Mutating a nanobody against a bacterial GIY-YIG domain-containing protein

Target, the GIY-YIG domain-containing protein: MSGEEGYYIYILSCSDGTLYTGSTNNLLARLEKHNQGEGARYTRGRRPVTLVYSEFAASKSDALKRERQIKKMTRAAKLALIK

Starting nanobody, numbered sequentially along the chain: EVQLLESGGGLVQAGDSLRLSCAASGRTLSNYIMGWFRQAPGKEREFVAAISWRFAGSYYADSVKGRFTISRDNAKNTVYLQMNSLKPEDTAIYYCAARYLLDGGRLGSEGRYAYWGQGTQVTVSS

The two are predicted to dock like this:
């Protein structure tokens, strides 16, 4: 029902060891698109991808803000968030 | 509902290989992540590796990258951990665990894993 639909910020580990950050209102569908090669240009050639971190956000605005924050992190900072 | 049983542990020498198996039974695991954890004597249990059942993507702790390989066989409902170039520091009880794919947080957070096996001992002598 509507209270179950939220926004997720997520980090994927790609097959080449790089990290991809995104946000979505349907995490399972988004993961399927990434692994089918329809998710993003960056991940298309780096499949399979693995969900290594996610967090919930109550609004799209909060999710986009948090996604931007995570994208600005160094690799070391992202790894600390994942571990 | 989900039952996990590890096997394949044993006593080996440094440099040897072992393959651990984790047989899963119960309902469908398609929306689960399967993980391996280990606990050395006197230490906290630590994350080793995980694999997405649905997508087959894998992730490794830094201490085992390049030496260990996680894989799964959907037809046998089994997850494997191939452990190569074993070191005495790899000595531990190894646990298989399962978590729901969408349970947020860190992949290696043991508190997110709802189902656990009883463990299998791996001992690596020098």
């Amino acid at each position: 029902m509507s209270g179950e639909e939220g926004y997720y910020i997520y980090i994927l580990s790609c097959s080449d060891g790089t990290l991809y950050t995104g946000s979505t209102n349907n995490l399972l569908a988004r993961l399927e698109k990434h692994n089918q090669g329809e998710g993003a240009r960056y991940t298309r050639g780096r499949r399979p991808v693995t969900l290594v971190y996610s967090e919930f956000a109550a609004s799209k605005s909060d999710a986009l803000k948090r996604e931007r924050q995570i994208k600005k992190m160094t690799r070391a900072a992202k790894l600390a968030l994942i571990k | 509902e989900v039952q996990l049983l590890e096997s394949g542990g044993g006593l080996v020498q440094a440099g040897d290989s072992l393959r651990l198996s984790c047989a899963a039974s119960g309902r469908t695991l398609s929306n689960y992540i399967m993980g391996w954890f280990r606990q050395a004597p006197g230490k906290e249990r630590e994350f080793v590796a995980a694999i997405s059942w649905r997508f087959a993507g894998s992730y490794y702790a830094d201490s085992v990258k390049g030496r260990f390989t996680i894989s799964r066989d959907n037809a046998k409902n089994t997850v494997y951990l191939q452990m190569n170039s074993l070191k005495p520091e790899d000595t531990a009880i190894y646990y298989c665990a399962a978590r729901y794919l969408l349970d947020g947080g860190r992949l290696g957070s043991e508190g997110r894993y709802a189902y656990w096996g009883q463990g299998t001992q791996v001992t690596v002598s020098s």

All structures and binding effects here were computed, and experiments might show something different.

The first mutant was Ser58→Thr in the nanobody's CDR2, where the serine's backbone hydrogen-bonded to target Thr50. It was predicted to bind about as strongly as the starting design and was not kept. Threonine made the same bond, which presumably depended little on the side chain.

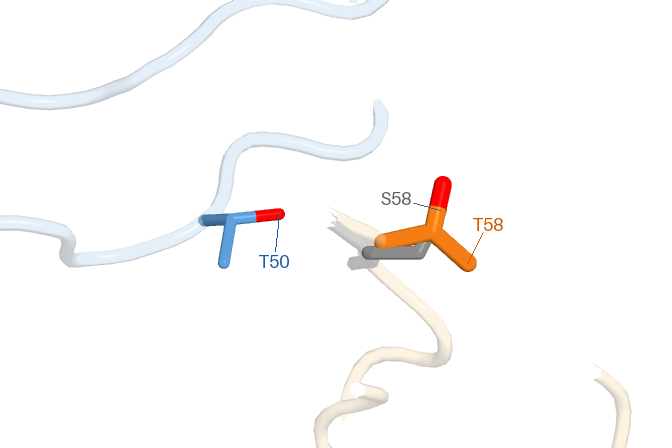
Ser58→Thr beside target Thr50, with the old side chain gray, the new one orange and target residues blue. In every panel, a dashed line is a polar contact in that particular model; the text goes by what most predictions agree on, which may be fewer bonds.

Next came Arg54→Tyr in CDR2 with Leu101→Asp in CDR3. Arg54 had packed on target Leu28 and formed a salt bridge with Glu32, while Leu101 touched target Leu31. The modelled interaction lost a great deal of strength, and no reliable binding pose emerged. Losing the charge pair or putting a carboxylate against leucine could each have been responsible.

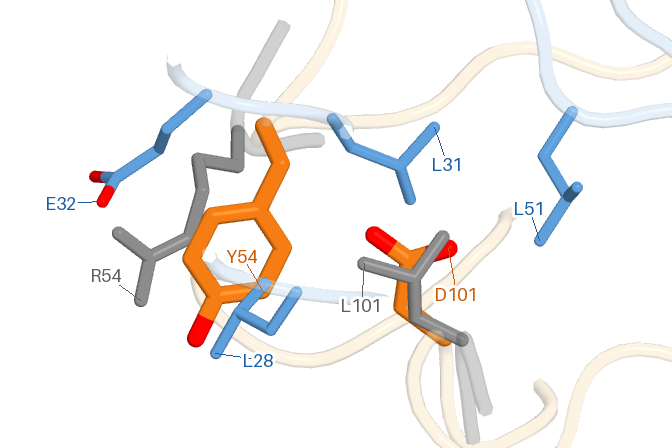
Arg54→Tyr and Leu101→Asp overlaid on the earlier pose, near target Leu28, Leu31 and Glu32.

Leu101→Phe changed only the residue resting on target Leu31. This sharply weakened predicted affinity and left the docking uncertain. Phenylalanine is hydrophobic too, so the site probably needed leucine's size or shape as well.

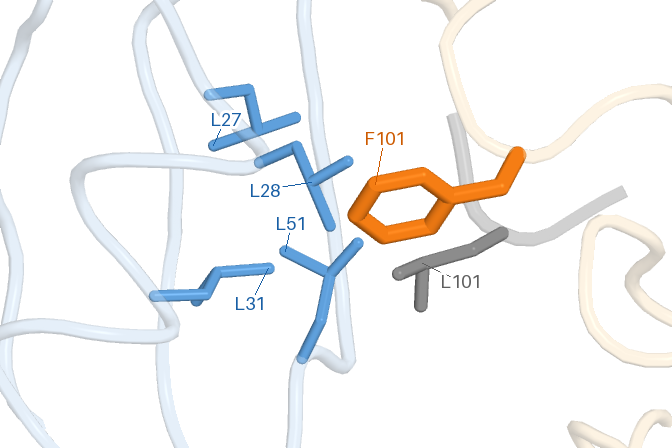
Leu101→Phe among target Leu27, Leu28, Leu31 and Leu51.

Tyr59→Arg in CDR2 was paired with Gly105→Val in CDR3. The tyrosine had lain against target Ser13, Val52 and Ile82, and the glycine made a backbone-to-backbone hydrogen bond with target Ser54. The predicted outcome was a large loss of affinity, with no dependable pose. Arginine may have suited the mostly nonpolar patch poorly, or valine may have distorted the loop.

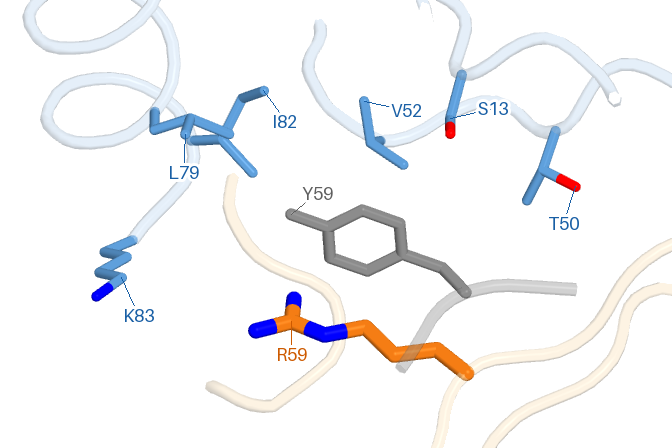
Tyr59→Arg near target Ser13, Val52 and Ile82.

Leu101→Thr and Leu102→Tyr replaced neighboring CDR3 leucines, the first touching target Leu31 and the second Leu27 and Leu28. The mutant was expected to show a steep drop in affinity relative to the starting design. It could not be placed with confidence. A smaller polar residue and a bulky ring may both have been poor partners for these helix leucines.

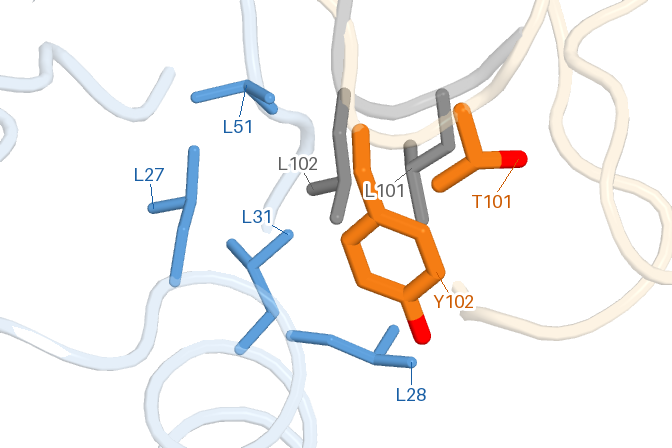
Leu101→Thr and Leu102→Tyr overlaid on the earlier pose, by target Leu27, Leu28 and Leu31.

Gly57→Pro in CDR2 came with Arg106→Thr in CDR3. Gly57 had only grazed target Pro48, Val49 and Thr50, whereas Arg106 packed on target Tyr53, Ile82 and Lys83 and hydrogen-bonded to the Lys83 backbone. In the model, this mutant performed far worse than the starting design and had no settled pose. Threonine likely lacked arginine's reach, though proline could also have strained CDR2.

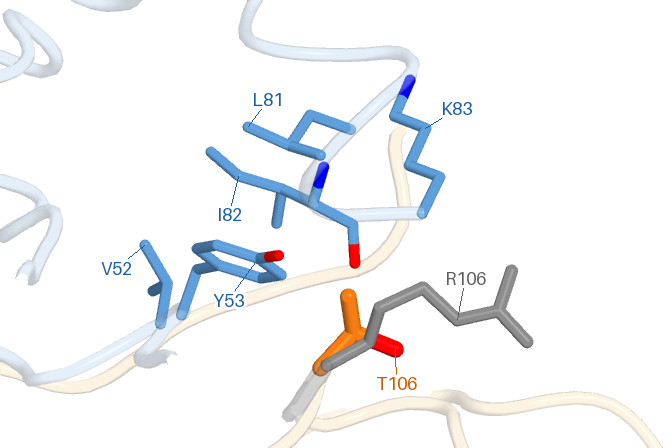
Arg106→Thr overlaid on the earlier pose, near target Tyr53, Ile82 and Lys83.

Phe55→Ala and Gly57→Arg both fell in CDR2, where the phenylalanine covered target Leu31, Glu32 and Asn35 and the glycine skimmed the loop around Val49. The mutant was predicted to bind much less strongly, and its position was unresolved. Removing the ring plausibly cost packing, but crowding by arginine was another possibility.

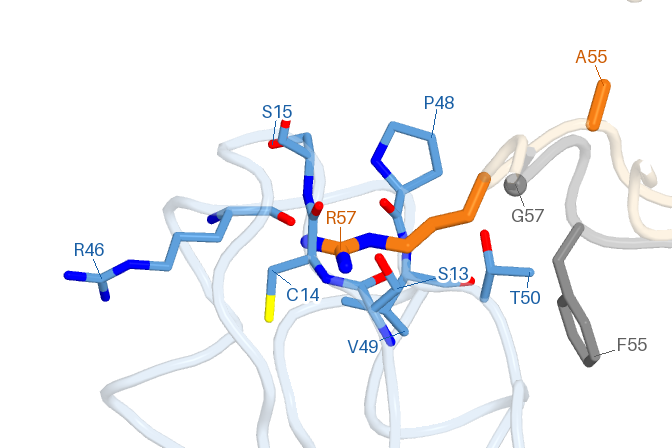
Phe55→Ala and Gly57→Arg overlaid on the earlier pose, with target Pro48, Val49 and Thr50.

Ser109→Asn altered a CDR3 residue with no consistent target contact. The computed interaction lost strength against the starting design, and the pose became unreliable. The contacts offered no explanation.

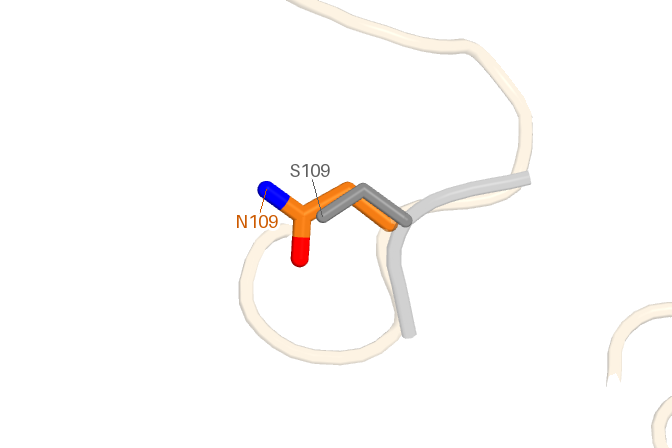
Ser109→Asn, with no target residue close enough to draw.

Leu102→Phe changed the side chain lying on target Leu27 and Leu28. It greatly weakened predicted affinity, and no trustworthy complex formed. Taken with the earlier tyrosine mutant, this suggested that an aromatic ring fitted badly here.

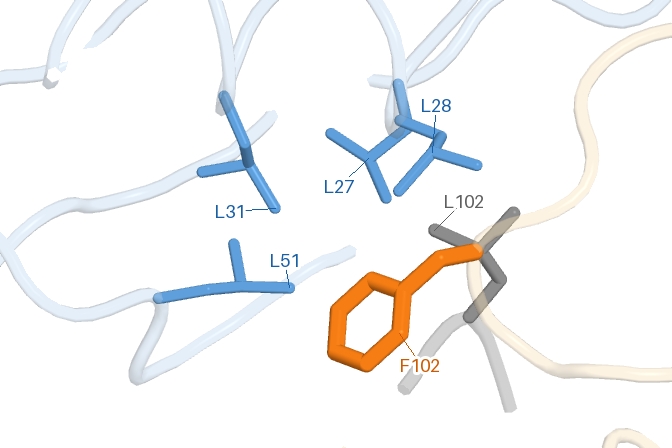
Leu102→Phe next to target Leu27 and Leu28.

Ser58→Thr was then combined with Leu102→Ile, at the nanobody's contacts with target Thr50 and with Leu27 and Leu28, respectively. The prediction was a gain of affinity, and this became the best design so far, with both mutations carried forward. Both positions kept their partners, although nanobody Arg54 stopped packing on Leu28. Since Thr58 alone had been neutral, isoleucine was the likelier contributor, perhaps because its branching fitted the leucines better.

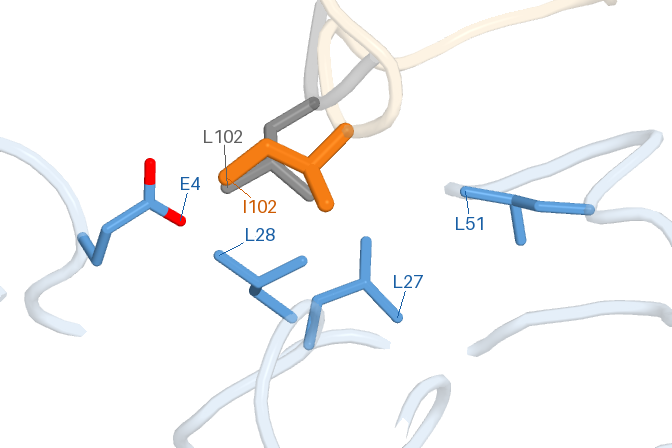
Leu102→Ile next to target Leu27, Leu28 and Leu51.

Ile102→Asp revisited that contact with target Leu27 and Leu28. The mutant was expected to lose much affinity relative to the best design so far, and it lacked a credible pose. A carboxylate against leucines would give up water without finding a polar partner, a likely cause.

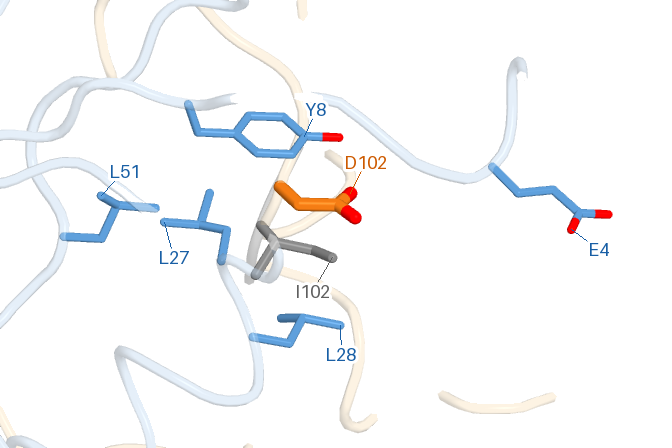
Ile102→Asp near target Glu4, Tyr8, Leu27 and Leu28.

Gly104→Val changed a CDR3 residue that had just brushed target Ser54. In the model it performed far better than the best design so far and replaced it. Valine packed on target Tyr8, and the neighboring nanobody Asp103 gained a backbone hydrogen bond to Ser54. The side chain probably filled unused space and may have steadied the loop against the target's strand.

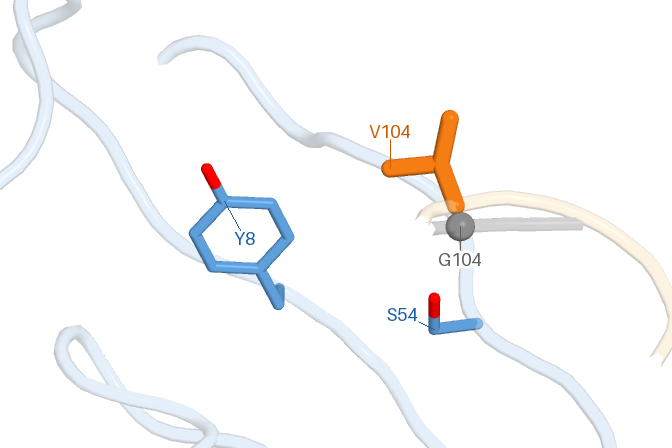
Gly104→Val beside target Tyr8 and Ser54.

Gly57→Tyr was tested with Arg106→Asn. The glycine still only skimmed target Pro48, Val49 and Thr50, while the arginine packed on target Tyr53, Ile82 and Lys83 and hydrogen-bonded to the backbone of Leu81, Ile82 and Lys83. Predicted binding was much weaker than for the best design so far, with no clear pose. Asparagine was probably too short for those contacts, but again the mutation at 57 could have shared the blame.

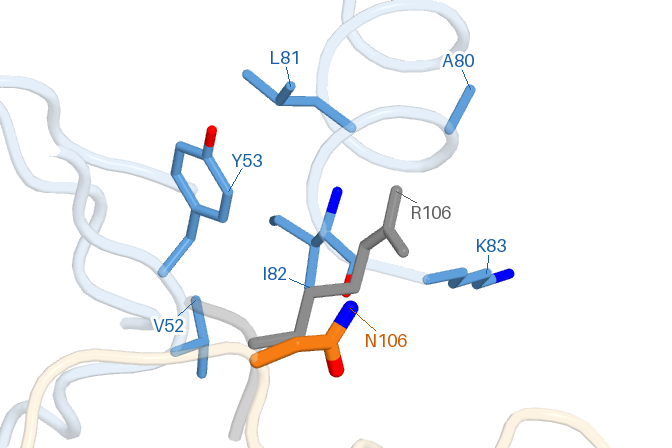
Arg106→Asn overlaid on the earlier pose, near target Tyr53, Leu81, Ile82 and Lys83.

Tyr100→Thr and Asp103→Tyr were both in CDR3. Tyr100 had no lasting target contact, and Asp103 offered its backbone bond to target Ser54. The modelled interaction gained strength, making this the best design so far. Thr100 likewise made no steady contact, while Tyr103 kept the Ser54 bond, packed on target Leu51 and Val52, and hydrogen-bonded to their backbone. A ring tipped with a hydroxyl seemed well suited to that strand, though neither mutation was tested alone.

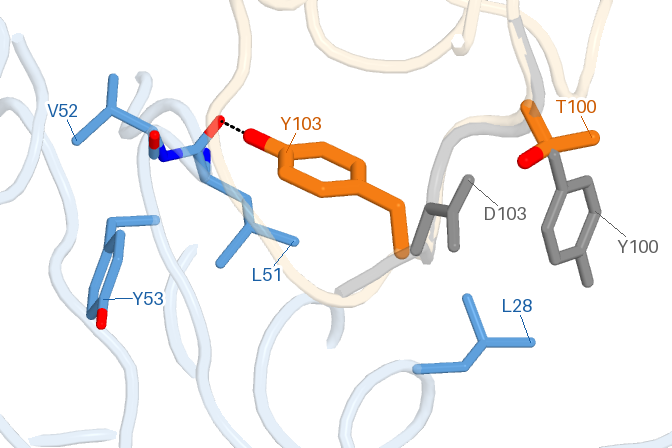
Asp103→Tyr and Tyr100→Thr, with target Leu28, Leu51, Val52 and Tyr53.

Gly105→Leu replaced the glycine whose backbone paired with target Ser54. It severely weakened predicted affinity and gave no convincing pose. As valine here had also been part of a much weaker mutant, this position probably needed glycine's small size or backbone freedom.

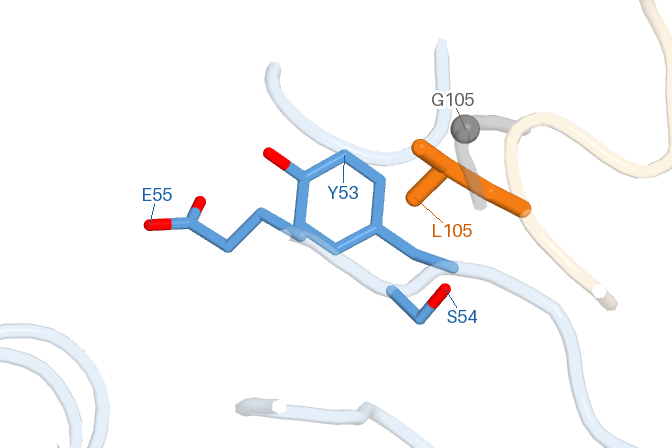
Gly105→Leu overlaid on the earlier pose, along target Tyr53, Ser54 and Glu55.

Ser52→Tyr changed a CDR2 residue without a stable target contact. The predicted outcome was a large loss of affinity against the best design so far. The tyrosine packed on target Leu31, Thr50 and Leu51 and hydrogen-bonded to the Leu51 backbone, but nanobody Leu101 lost its contact with Leu31. The ring may have intruded on a site already well filled, so new contacts were no guarantee of improvement.

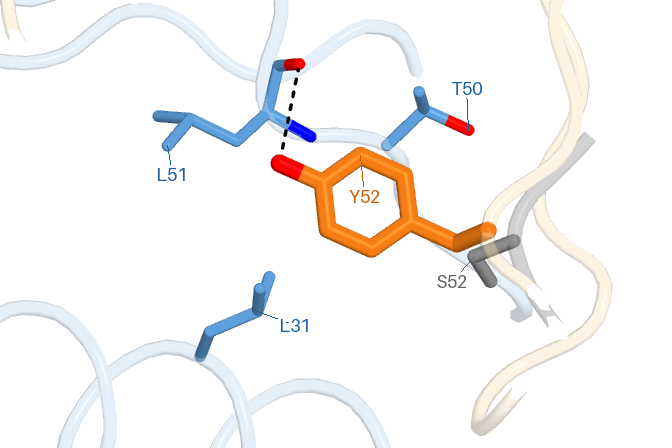
Ser52→Tyr against target Leu31, Thr50 and Leu51.

The best design overall carried Ser58→Thr, Tyr100→Thr, Leu102→Ile, Asp103→Tyr and Gly104→Val. It had a confidently modelled interface and was predicted to bind far better than the starting nanobody.

Final sequence: EVQLLESGGGLVQAGDSLRLSCAASGRTLSNYIMGWFRQAPGKEREFVAAISWRFAGTYYADSVKGRFTISRDNAKNTVYLQMNSLKPEDTAIYYCAARTLIYVGRLGSEGRYAYWGQGTQVTVSS

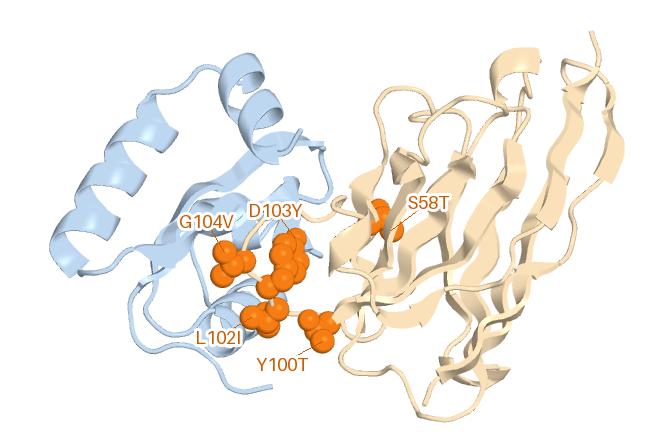
The final complex, with the target pale blue, the nanobody pale orange and side chains that differ from the start as orange spheres.

For this target, the predictions favored aliphatic side chains against the helix bearing Leu27, Leu28 and Leu31, namely leucine at nanobody position 101 and isoleucine at 102. Along the target's strands, they favored valine at 104 against Tyr8, tyrosine at 103 against Leu51 and Val52 (tested only with Thr100), and glycine at 105. Backbone hydrogen bonds from nanobody positions 58, 103, 105 and 107 to target Thr50, Val52 and Ser54 ran along this edge.

The best model also retained the nanobody's Arg54 for a salt bridge to target Glu32, the Phe55 ring over Leu31, Tyr59 against Val52 and Ile82, and the long Arg106 reaching the target's C-terminus. These were only changed in double mutants, as was Gly57, so their individual importance remained uncertain. The predictions argued against rings at nanobody positions 52, 101 and 102, a negative charge facing the helix leucines, bulk at 105, and asparagine at 109.